# A nanobody interface with the ribonuclease P protein of Nitrosomonas

The target is the protein component of *Nitrosomonas* ribonuclease P, the enzyme that trims the 5′ leader from precursor tRNAs.

Target sequence: MNFKCQLSGDLLQIYTKPNGLGYARLGLIVSKKFERHATRRNRIKRILRETFRRKRGGDKIKEMDWLIRLRRPMIKSESKGLVTEMQLLMLELSDVTINN

Starting nanobody (VHH) sequence: EVQLVESGGGLVQAGDSLRLSCTASGRIDSRYGRAWFRQAPGKEREFVSVIYPLVGITDYADSVRGRFSISADSAKNTVYLQMNSLKPEDTAVYYCAVEKRFSPNLRLPVSQMSHWGQGTQVTVSS

The site is mainly a helical surface running from Glu78 to Glu92, bordered by a strand and loop around Asp10. It mixes charged side chains, such as Lys80 and Glu85, with the small Gly81 and Thr84 and the hydrophobic Leu88 and Leu91. Both chains are numbered sequentially, so binder positions do not follow an antibody numbering scheme.

All structures and outcomes here are computed, so they are plausible estimates and not measurements. Each trial applies one or more script-chosen swaps to the current lead, the best design so far, and is judged against it.

## The binder loops facing the helix

Trial 1 is Arg31Tyr+Phe102His. In the starting design, Arg31 of CDR1 forms a salt bridge with target Glu92, and Phe102 of CDR3 lies across target Gly81, Thr84, Glu85 and Leu88. The modelled interaction gets much weaker, and the binder can no longer be placed with confidence. Either the lost charge pair or the smaller, more polar ring could be responsible.

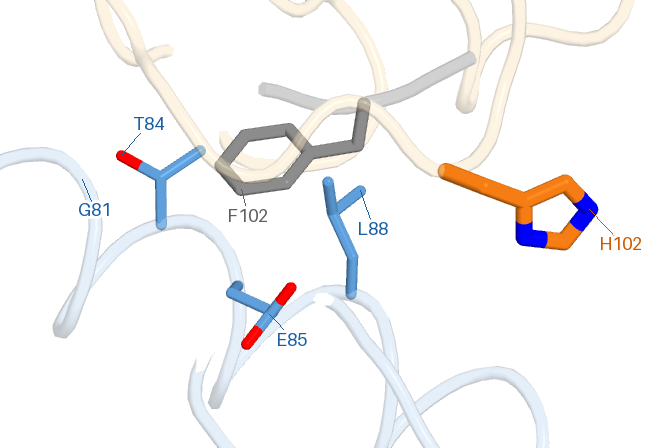
Phe102His is overlaid on the earlier pose, with the old side chain in gray, the new one in orange, and target Gly81, Thr84, Glu85 and Leu88 in blue. These views use one predicted model apiece and draw its polar contacts as dashes; some don't hold up in repeat predictions, and the text doesn't count them.

Trial 2, Arg31Glu+Ile57Arg+Thr58Asn, changes the same arginine and two CDR2 residues: Ile57, which rests against target Thr84, and Thr58, which makes a backbone hydrogen bond with target Lys80. The variant is a far poorer predicted binder, with no reliable pose. Repulsion is a plausible cause, since Glu31 would face target Glu92 and Arg57 would lie near target Lys80.

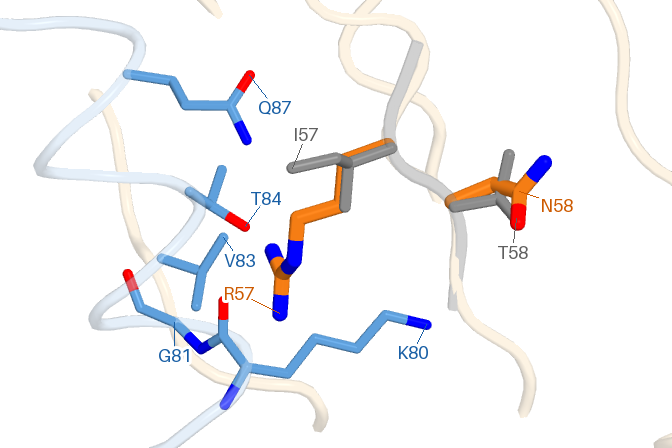
Ile57Arg+Thr58Asn is overlaid on the earlier pose near target Lys80, Val83, Thr84 and Gln87.

In trial 3, Asp59Gly removes a CDR2 side chain that only grazes target Lys80. Predicted binding weakens greatly, and the complex becomes uncertain. So light a contact does not readily explain this, though glycine may loosen the backbone or forfeit a longer-range attraction to the lysine.

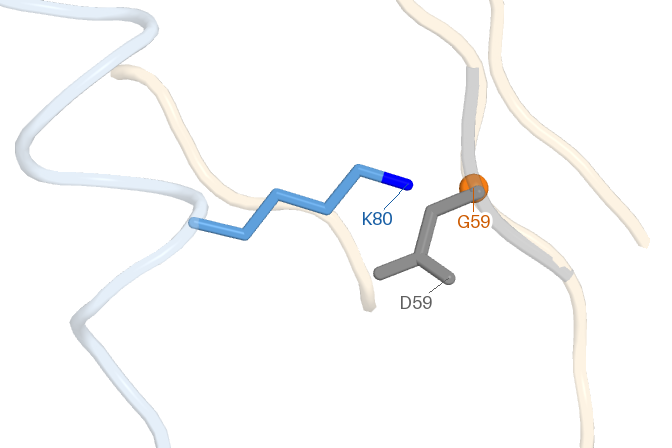
Asp59Gly is overlaid on the earlier pose beside target Lys80.

Trial 4, Arg31Tyr+Ile57Leu, replaces the partner of target Glu92 and moves the branch point of the side chain against target Thr84. This is a much poorer predicted binder, and its placement is unresolved. Tyrosine cannot form the salt bridge, but the reshaped residue 57 may also contribute.

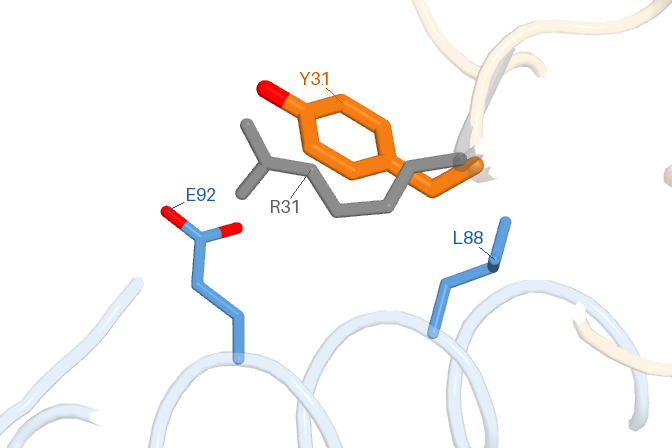
Arg31Tyr is overlaid on the earlier pose near target Leu88 and Glu92.

Trial 5, Arg31Tyr+Leu54Asp+Leu106Tyr, involves all three loops. Besides Arg31, it alters Leu54 of CDR2, which meets target Leu88 and Leu91, and Leu106 of CDR3, which covers target Lys80 and Gly81. The modelled interaction is far weaker, with no dependable structure. Burying a carboxylate against leucines is usually costly, although that effect cannot be separated from the other swaps.

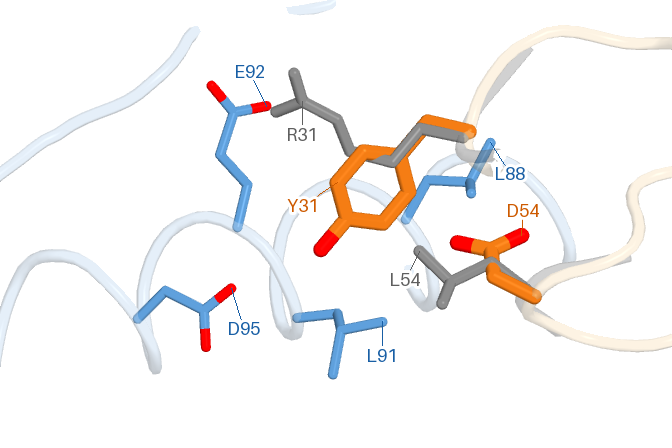
Arg31Tyr+Leu54Asp is overlaid on the earlier pose near target Leu88, Leu91 and Glu92.

Trial 6, Thr58Leu+Phe102Leu, puts leucine at the position bonded to target Lys80 and in place of the ring on the helix. Predicted binding falls sharply and no trustworthy pose emerges, so the starting design remains the current lead. Leucine may cover the helix less well than a flat ring does, or the swap at 58 may disturb CDR2.

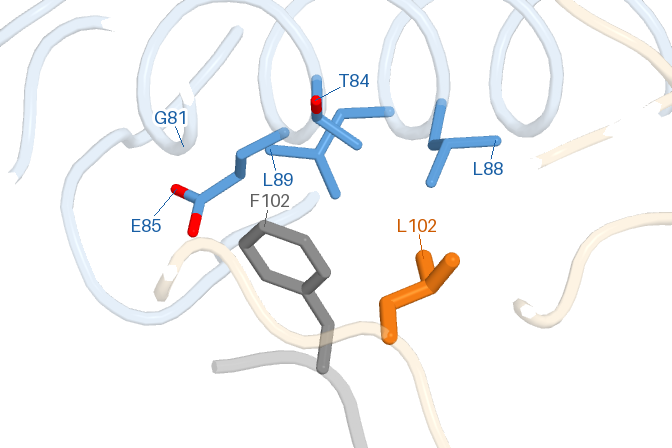
Phe102Leu is shown with target Gly81, Thr84, Glu85, Leu88 and Leu89.

## CDR3 and the margins of the site

Trial 7 makes the single swap Pro104Ala in CDR3, where the proline sits against target Asp10, Leu11, Glu78 and Gly81. The modelled interaction gets much stronger, and the variant becomes the current lead. Ala104 still touches Leu11, Glu78 and Gly81 and now makes a backbone hydrogen bond with Asp10, while binder Ile57 gains contact with target Val83. Proline has no amide hydrogen and restricts the backbone, so alanine probably frees the loop to form this bond while remaining small enough to fit.

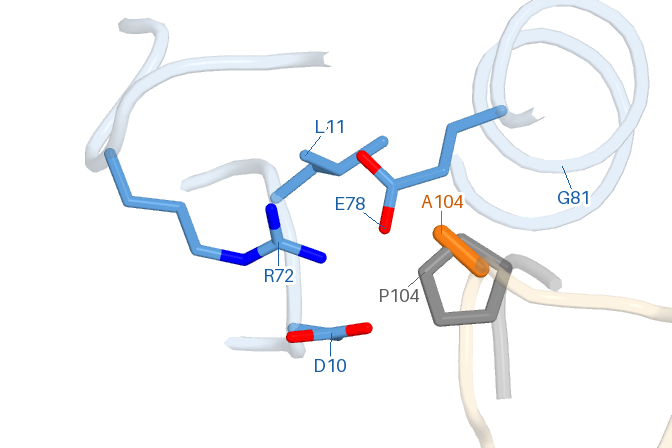
Pro104Ala is shown with target Asp10, Leu11, Arg72, Glu78 and Gly81.

Trial 8, Ala104Asn, changes that alanine, wedged between the target's Asp10 loop and its helix. The result is a far poorer predicted binder that cannot be positioned reliably. Asparagine also has a backbone amide hydrogen, so the likely difficulty is its larger, polar side chain in the narrow space by target Leu11 and Gly81.

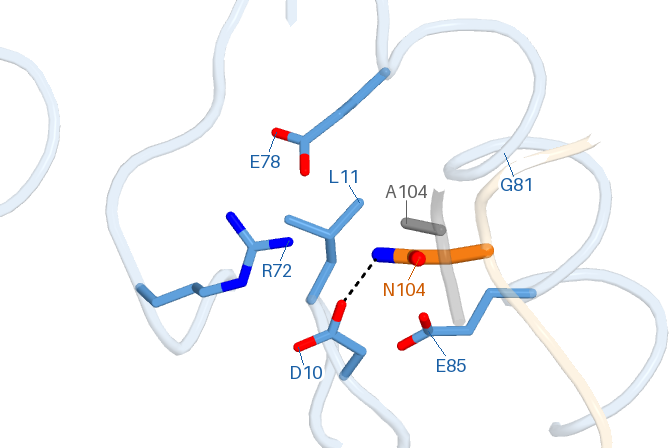
Ala104Asn is shown among target Asp10, Leu11, Glu78, Gly81 and Glu85.

In trial 9, Phe102Glu replaces the ring spanning target Gly81, Thr84, Glu85 and Leu88. The modelled interaction weakens drastically, leaving the pose in doubt. Here position 102 alone is responsible: glutamate presumably gives up hydrophobic contact while bringing a negative charge close to target Glu85.

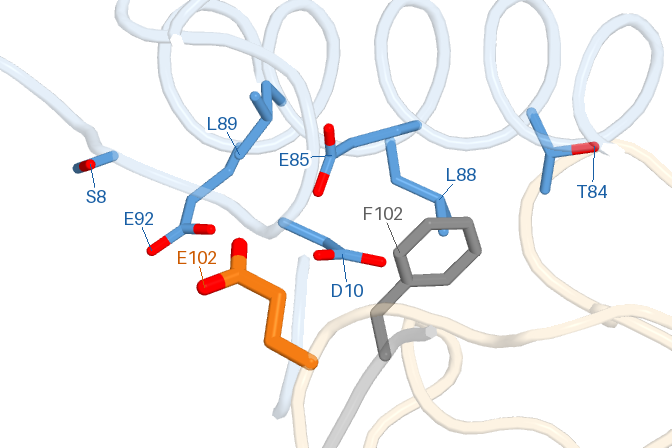
Phe102Glu is overlaid on the earlier pose near target Asp10, Thr84, Glu85 and Leu88.

Trial 10 is Tyr52Phe+Asn105Phe. In the current lead, Tyr52 of CDR2 leans on target Thr84 and Leu88, and Asn105 of CDR3 just brushes target Glu78. Predicted binding is much weaker, and no convincing complex forms. The tyrosine hydroxyl may matter, or a bulky ring at 105 may disrupt the loop next to Ala104.

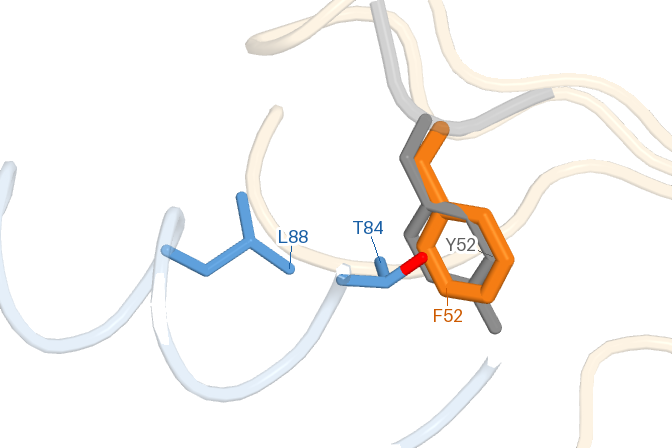
Tyr52Phe is shown against target Thr84 and Leu88.

Trial 11, Arg27Ser+Ile28Asn, alters two CDR1 residues that have no lasting contact with the target. The modelled interaction is essentially unchanged, and the swaps are not kept. Neither new residue engages the target, which suggests that this stretch lies outside the working interface.

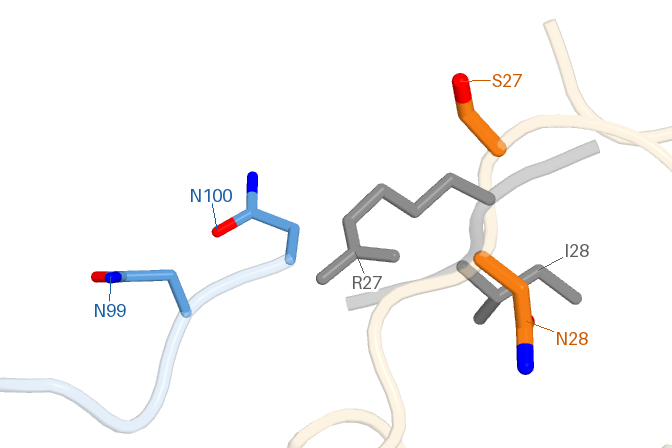
Arg27Ser+Ile28Asn is shown with target Asn99 and Asn100.

In trial 12, Ser103Phe enlarges a CDR3 residue that lightly touches target Asp10. The variant is a much poorer predicted binder, with an uncertain placement. Between Phe102 and Ala104, the loop probably runs too close to the target to accommodate another ring.

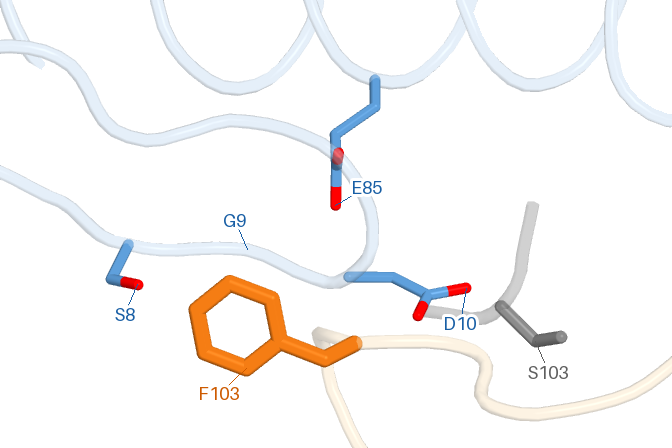
Ser103Phe is overlaid on the earlier pose near target Ser8, Gly9, Asp10 and Glu85.

## CDR1 and CDR2 along the helix

Trial 13, Ser30His+Tyr52Ile, changes a CDR1 serine without steady target contact and the tyrosine on target Thr84 and Leu88. The modelled interaction becomes far weaker. His30 finds no stable partner, and although Ile52 reaches the same residues as the tyrosine, the binder shifts: its Val55 leaves target Gln87 and its Ile57 leaves target Val83. The shape of residue 52 may help seat all of CDR2, though a role for His30 cannot be excluded.

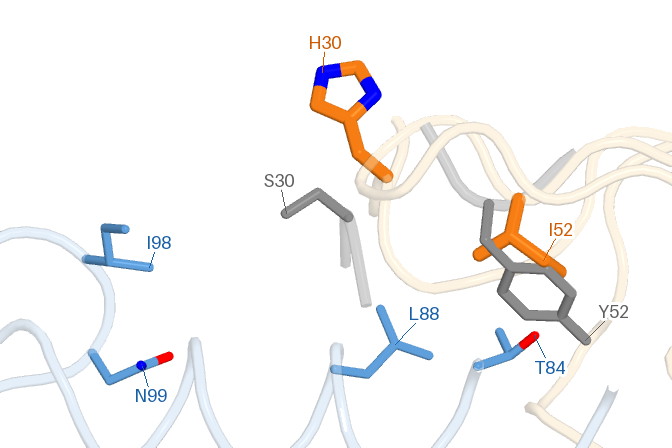
Ser30His+Tyr52Ile is shown with target Thr84, Leu88, Ile98 and Asn99.

Trial 14 is Arg34Thr+Ile57Thr. Arg34 of CDR1 has no persistent target contact, whereas Ile57 lies against target Lys80, Val83 and Thr84. The variant is a better predicted binder, and both swaps join Pro104Ala in the current lead. Thr57 gives up Val83 but stays against Lys80 and Thr84, and it adds a hydrogen bond to Thr84. Threonine keeps the β-branching of isoleucine while offering a hydroxyl, which plausibly suits this partly polar surface. Thr34 does not engage the target but could help indirectly.

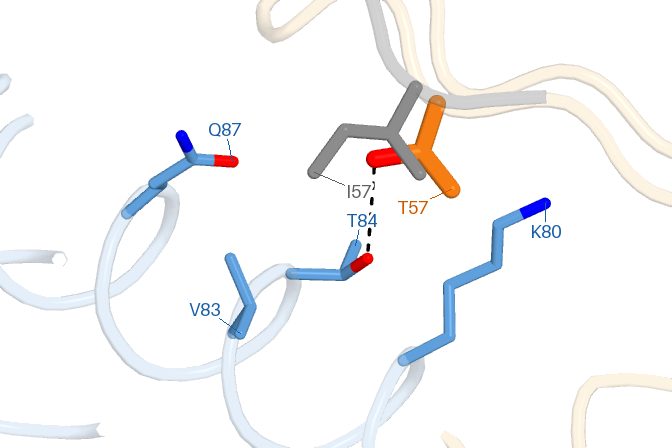
Ile57Thr is shown with target Lys80, Val83, Thr84 and Gln87.

Trial 15, Tyr52Trp+Thr57Ser, changes the tyrosine, now resting on target Thr84 alone, and the threonine that bonds to Thr84 and touches Lys80. Predicted binding drops steeply. Trp52 reaches Thr84 and Leu88, but binder Leu54 loses its own contact with Leu88. Ser57 keeps the hydrogen bond and packing at Thr84 while losing Lys80. The indole may crowd out its neighbour, and the hydrogen bond at 57 is evidently not enough to offset the combined changes.

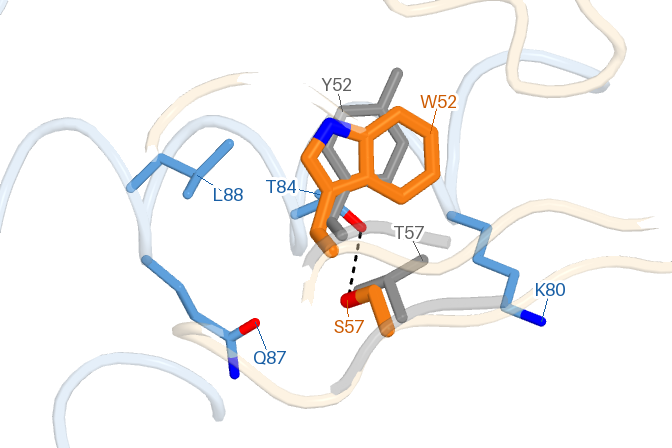
Tyr52Trp+Thr57Ser is shown with target Lys80, Thr84, Gln87 and Leu88.

Trial 16 is Tyr32Gln+Leu54Pro+Arg107Gln. Leu54 contacts target Leu88 and Leu91, while Tyr32 of CDR1 and Arg107 of CDR3 have no regular partner on the target. The modelled interaction gets stronger, and all three swaps are carried forward. Pro54 retains only Leu88, neither glutamine makes steady contact, and binder Thr57 loses target Lys80. Binder Arg31, however, gains a hydrogen bond to the backbone of target Ser8 and settles against Leu89. Proline may stiffen CDR2, or Gln32 may let the adjacent arginine reposition, but no single swap can be credited.

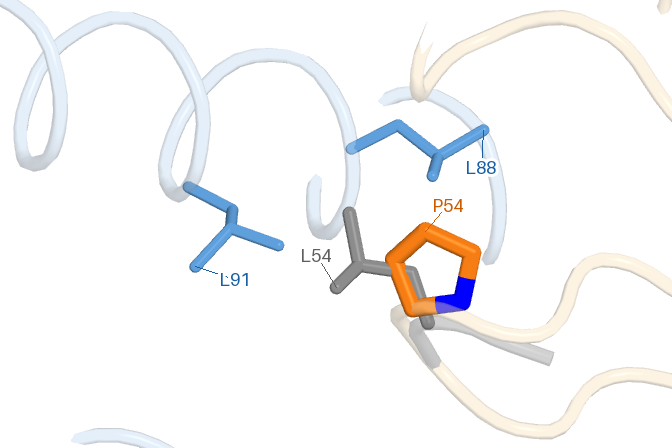
Leu54Pro is shown beside target Leu88 and Leu91.

## The side chains facing Glu92 and Glu85

Trial 17 is Ser30Asp+Arg31Asp. Ser30 now skims target Leu88 and Glu92, and Arg31 engages target Ser8, Leu89 and Glu92. This variant is a far poorer predicted binder, without a credible pose. The likely reason is that the arginine's interactions give way to acidic side chains that repel Glu92.

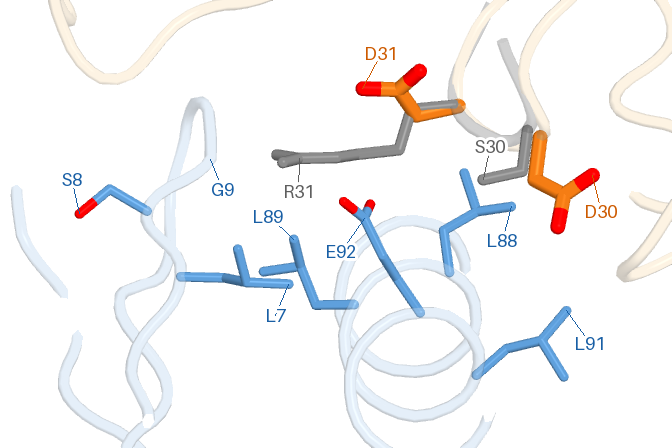
Ser30Asp+Arg31Asp is overlaid on the earlier pose near target Ser8, Leu88, Leu89 and Glu92.

In trial 18, Phe102Asn puts a neutral amide in place of the ring over target Gly81, Thr84, Glu85 and Leu88. The modelled interaction gets weaker, and the current lead stands. Asn102 hydrogen-bonds to Glu85 and still touches Leu88, but no longer covers Gly81 or Thr84. Elsewhere, binder Ala104 loses target Gly81, binder Tyr52 regains Leu88, and binder Val55 gains a backbone hydrogen bond with target Arg56. The new bonds apparently do not repay the loss of the ring's broad contact.

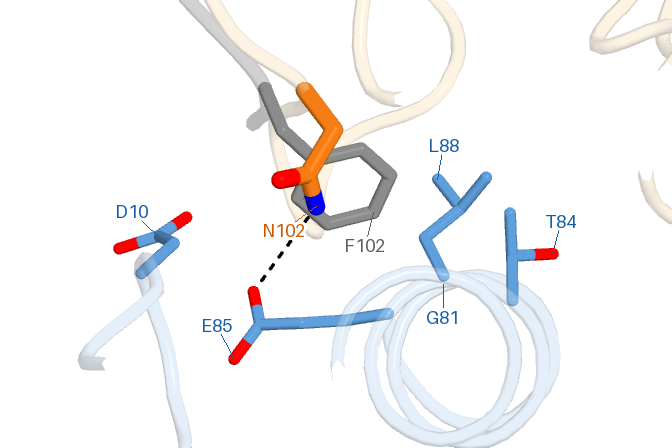
Phe102Asn is shown with target Asp10, Gly81, Thr84, Glu85 and Leu88.

## The interface as a whole

The best design is the one from trial 16, which carries Tyr32Gln+Arg34Thr+Leu54Pro+Ile57Thr+Pro104Ala+Arg107Gln. It is a far better predicted binder than the starting nanobody, and its interface is modelled with confidence.

Final sequence: EVQLVESGGGLVQAGDSLRLSCTASGRIDSRQGTAWFRQAPGKEREFVSVIYPPVGTTDYADSVRGRFSISADSAKNTVYLQMNSLKPEDTAVYYCAVEKRFSANLQLPVSQMSHWGQGTQVTVSS

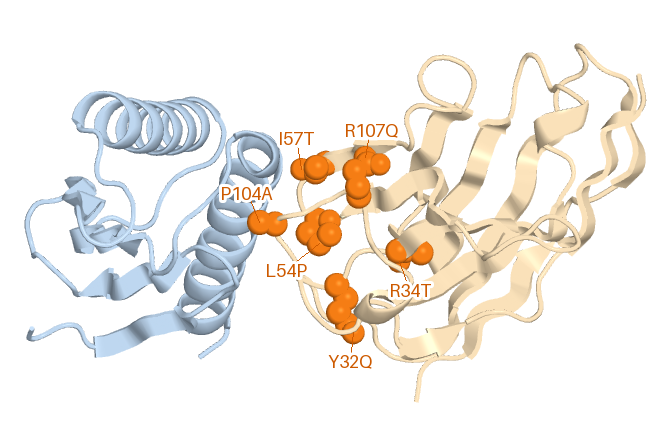
The whole final complex is shown with the target in pale blue, the binder in pale orange, and side chains that differ from the start as orange spheres.

The predictions favor a binder whose CDR3 fits closely between the target's helix and its Asp10 loop. The clearest evidence, from single swaps, supports phenylalanine at 102 to cover the helix from Gly81 to Leu88, and alanine at 104, a small residue that permits a backbone hydrogen bond with Asp10. Single swaps also argue for keeping Ser103 and Asp59, despite their light contacts.

The other preferences rest on combined swaps and are less certain. The favored design has arginine at 31 opposite target Glu92, tyrosine at 52 and a hydrogen-bonding threonine at 57 against Thr84, and a nonpolar residue at 54 on Leu88. It retains Thr58 and Leu106 by target Lys80, as well as the untested Val55 on Gln87 and Leu88. The predictions disfavor acidic residues facing the target's glutamates or leucines, added bulk at binder positions 103 to 106, glycine at 59, and every replacement tried for Arg31, Tyr52 or Phe102.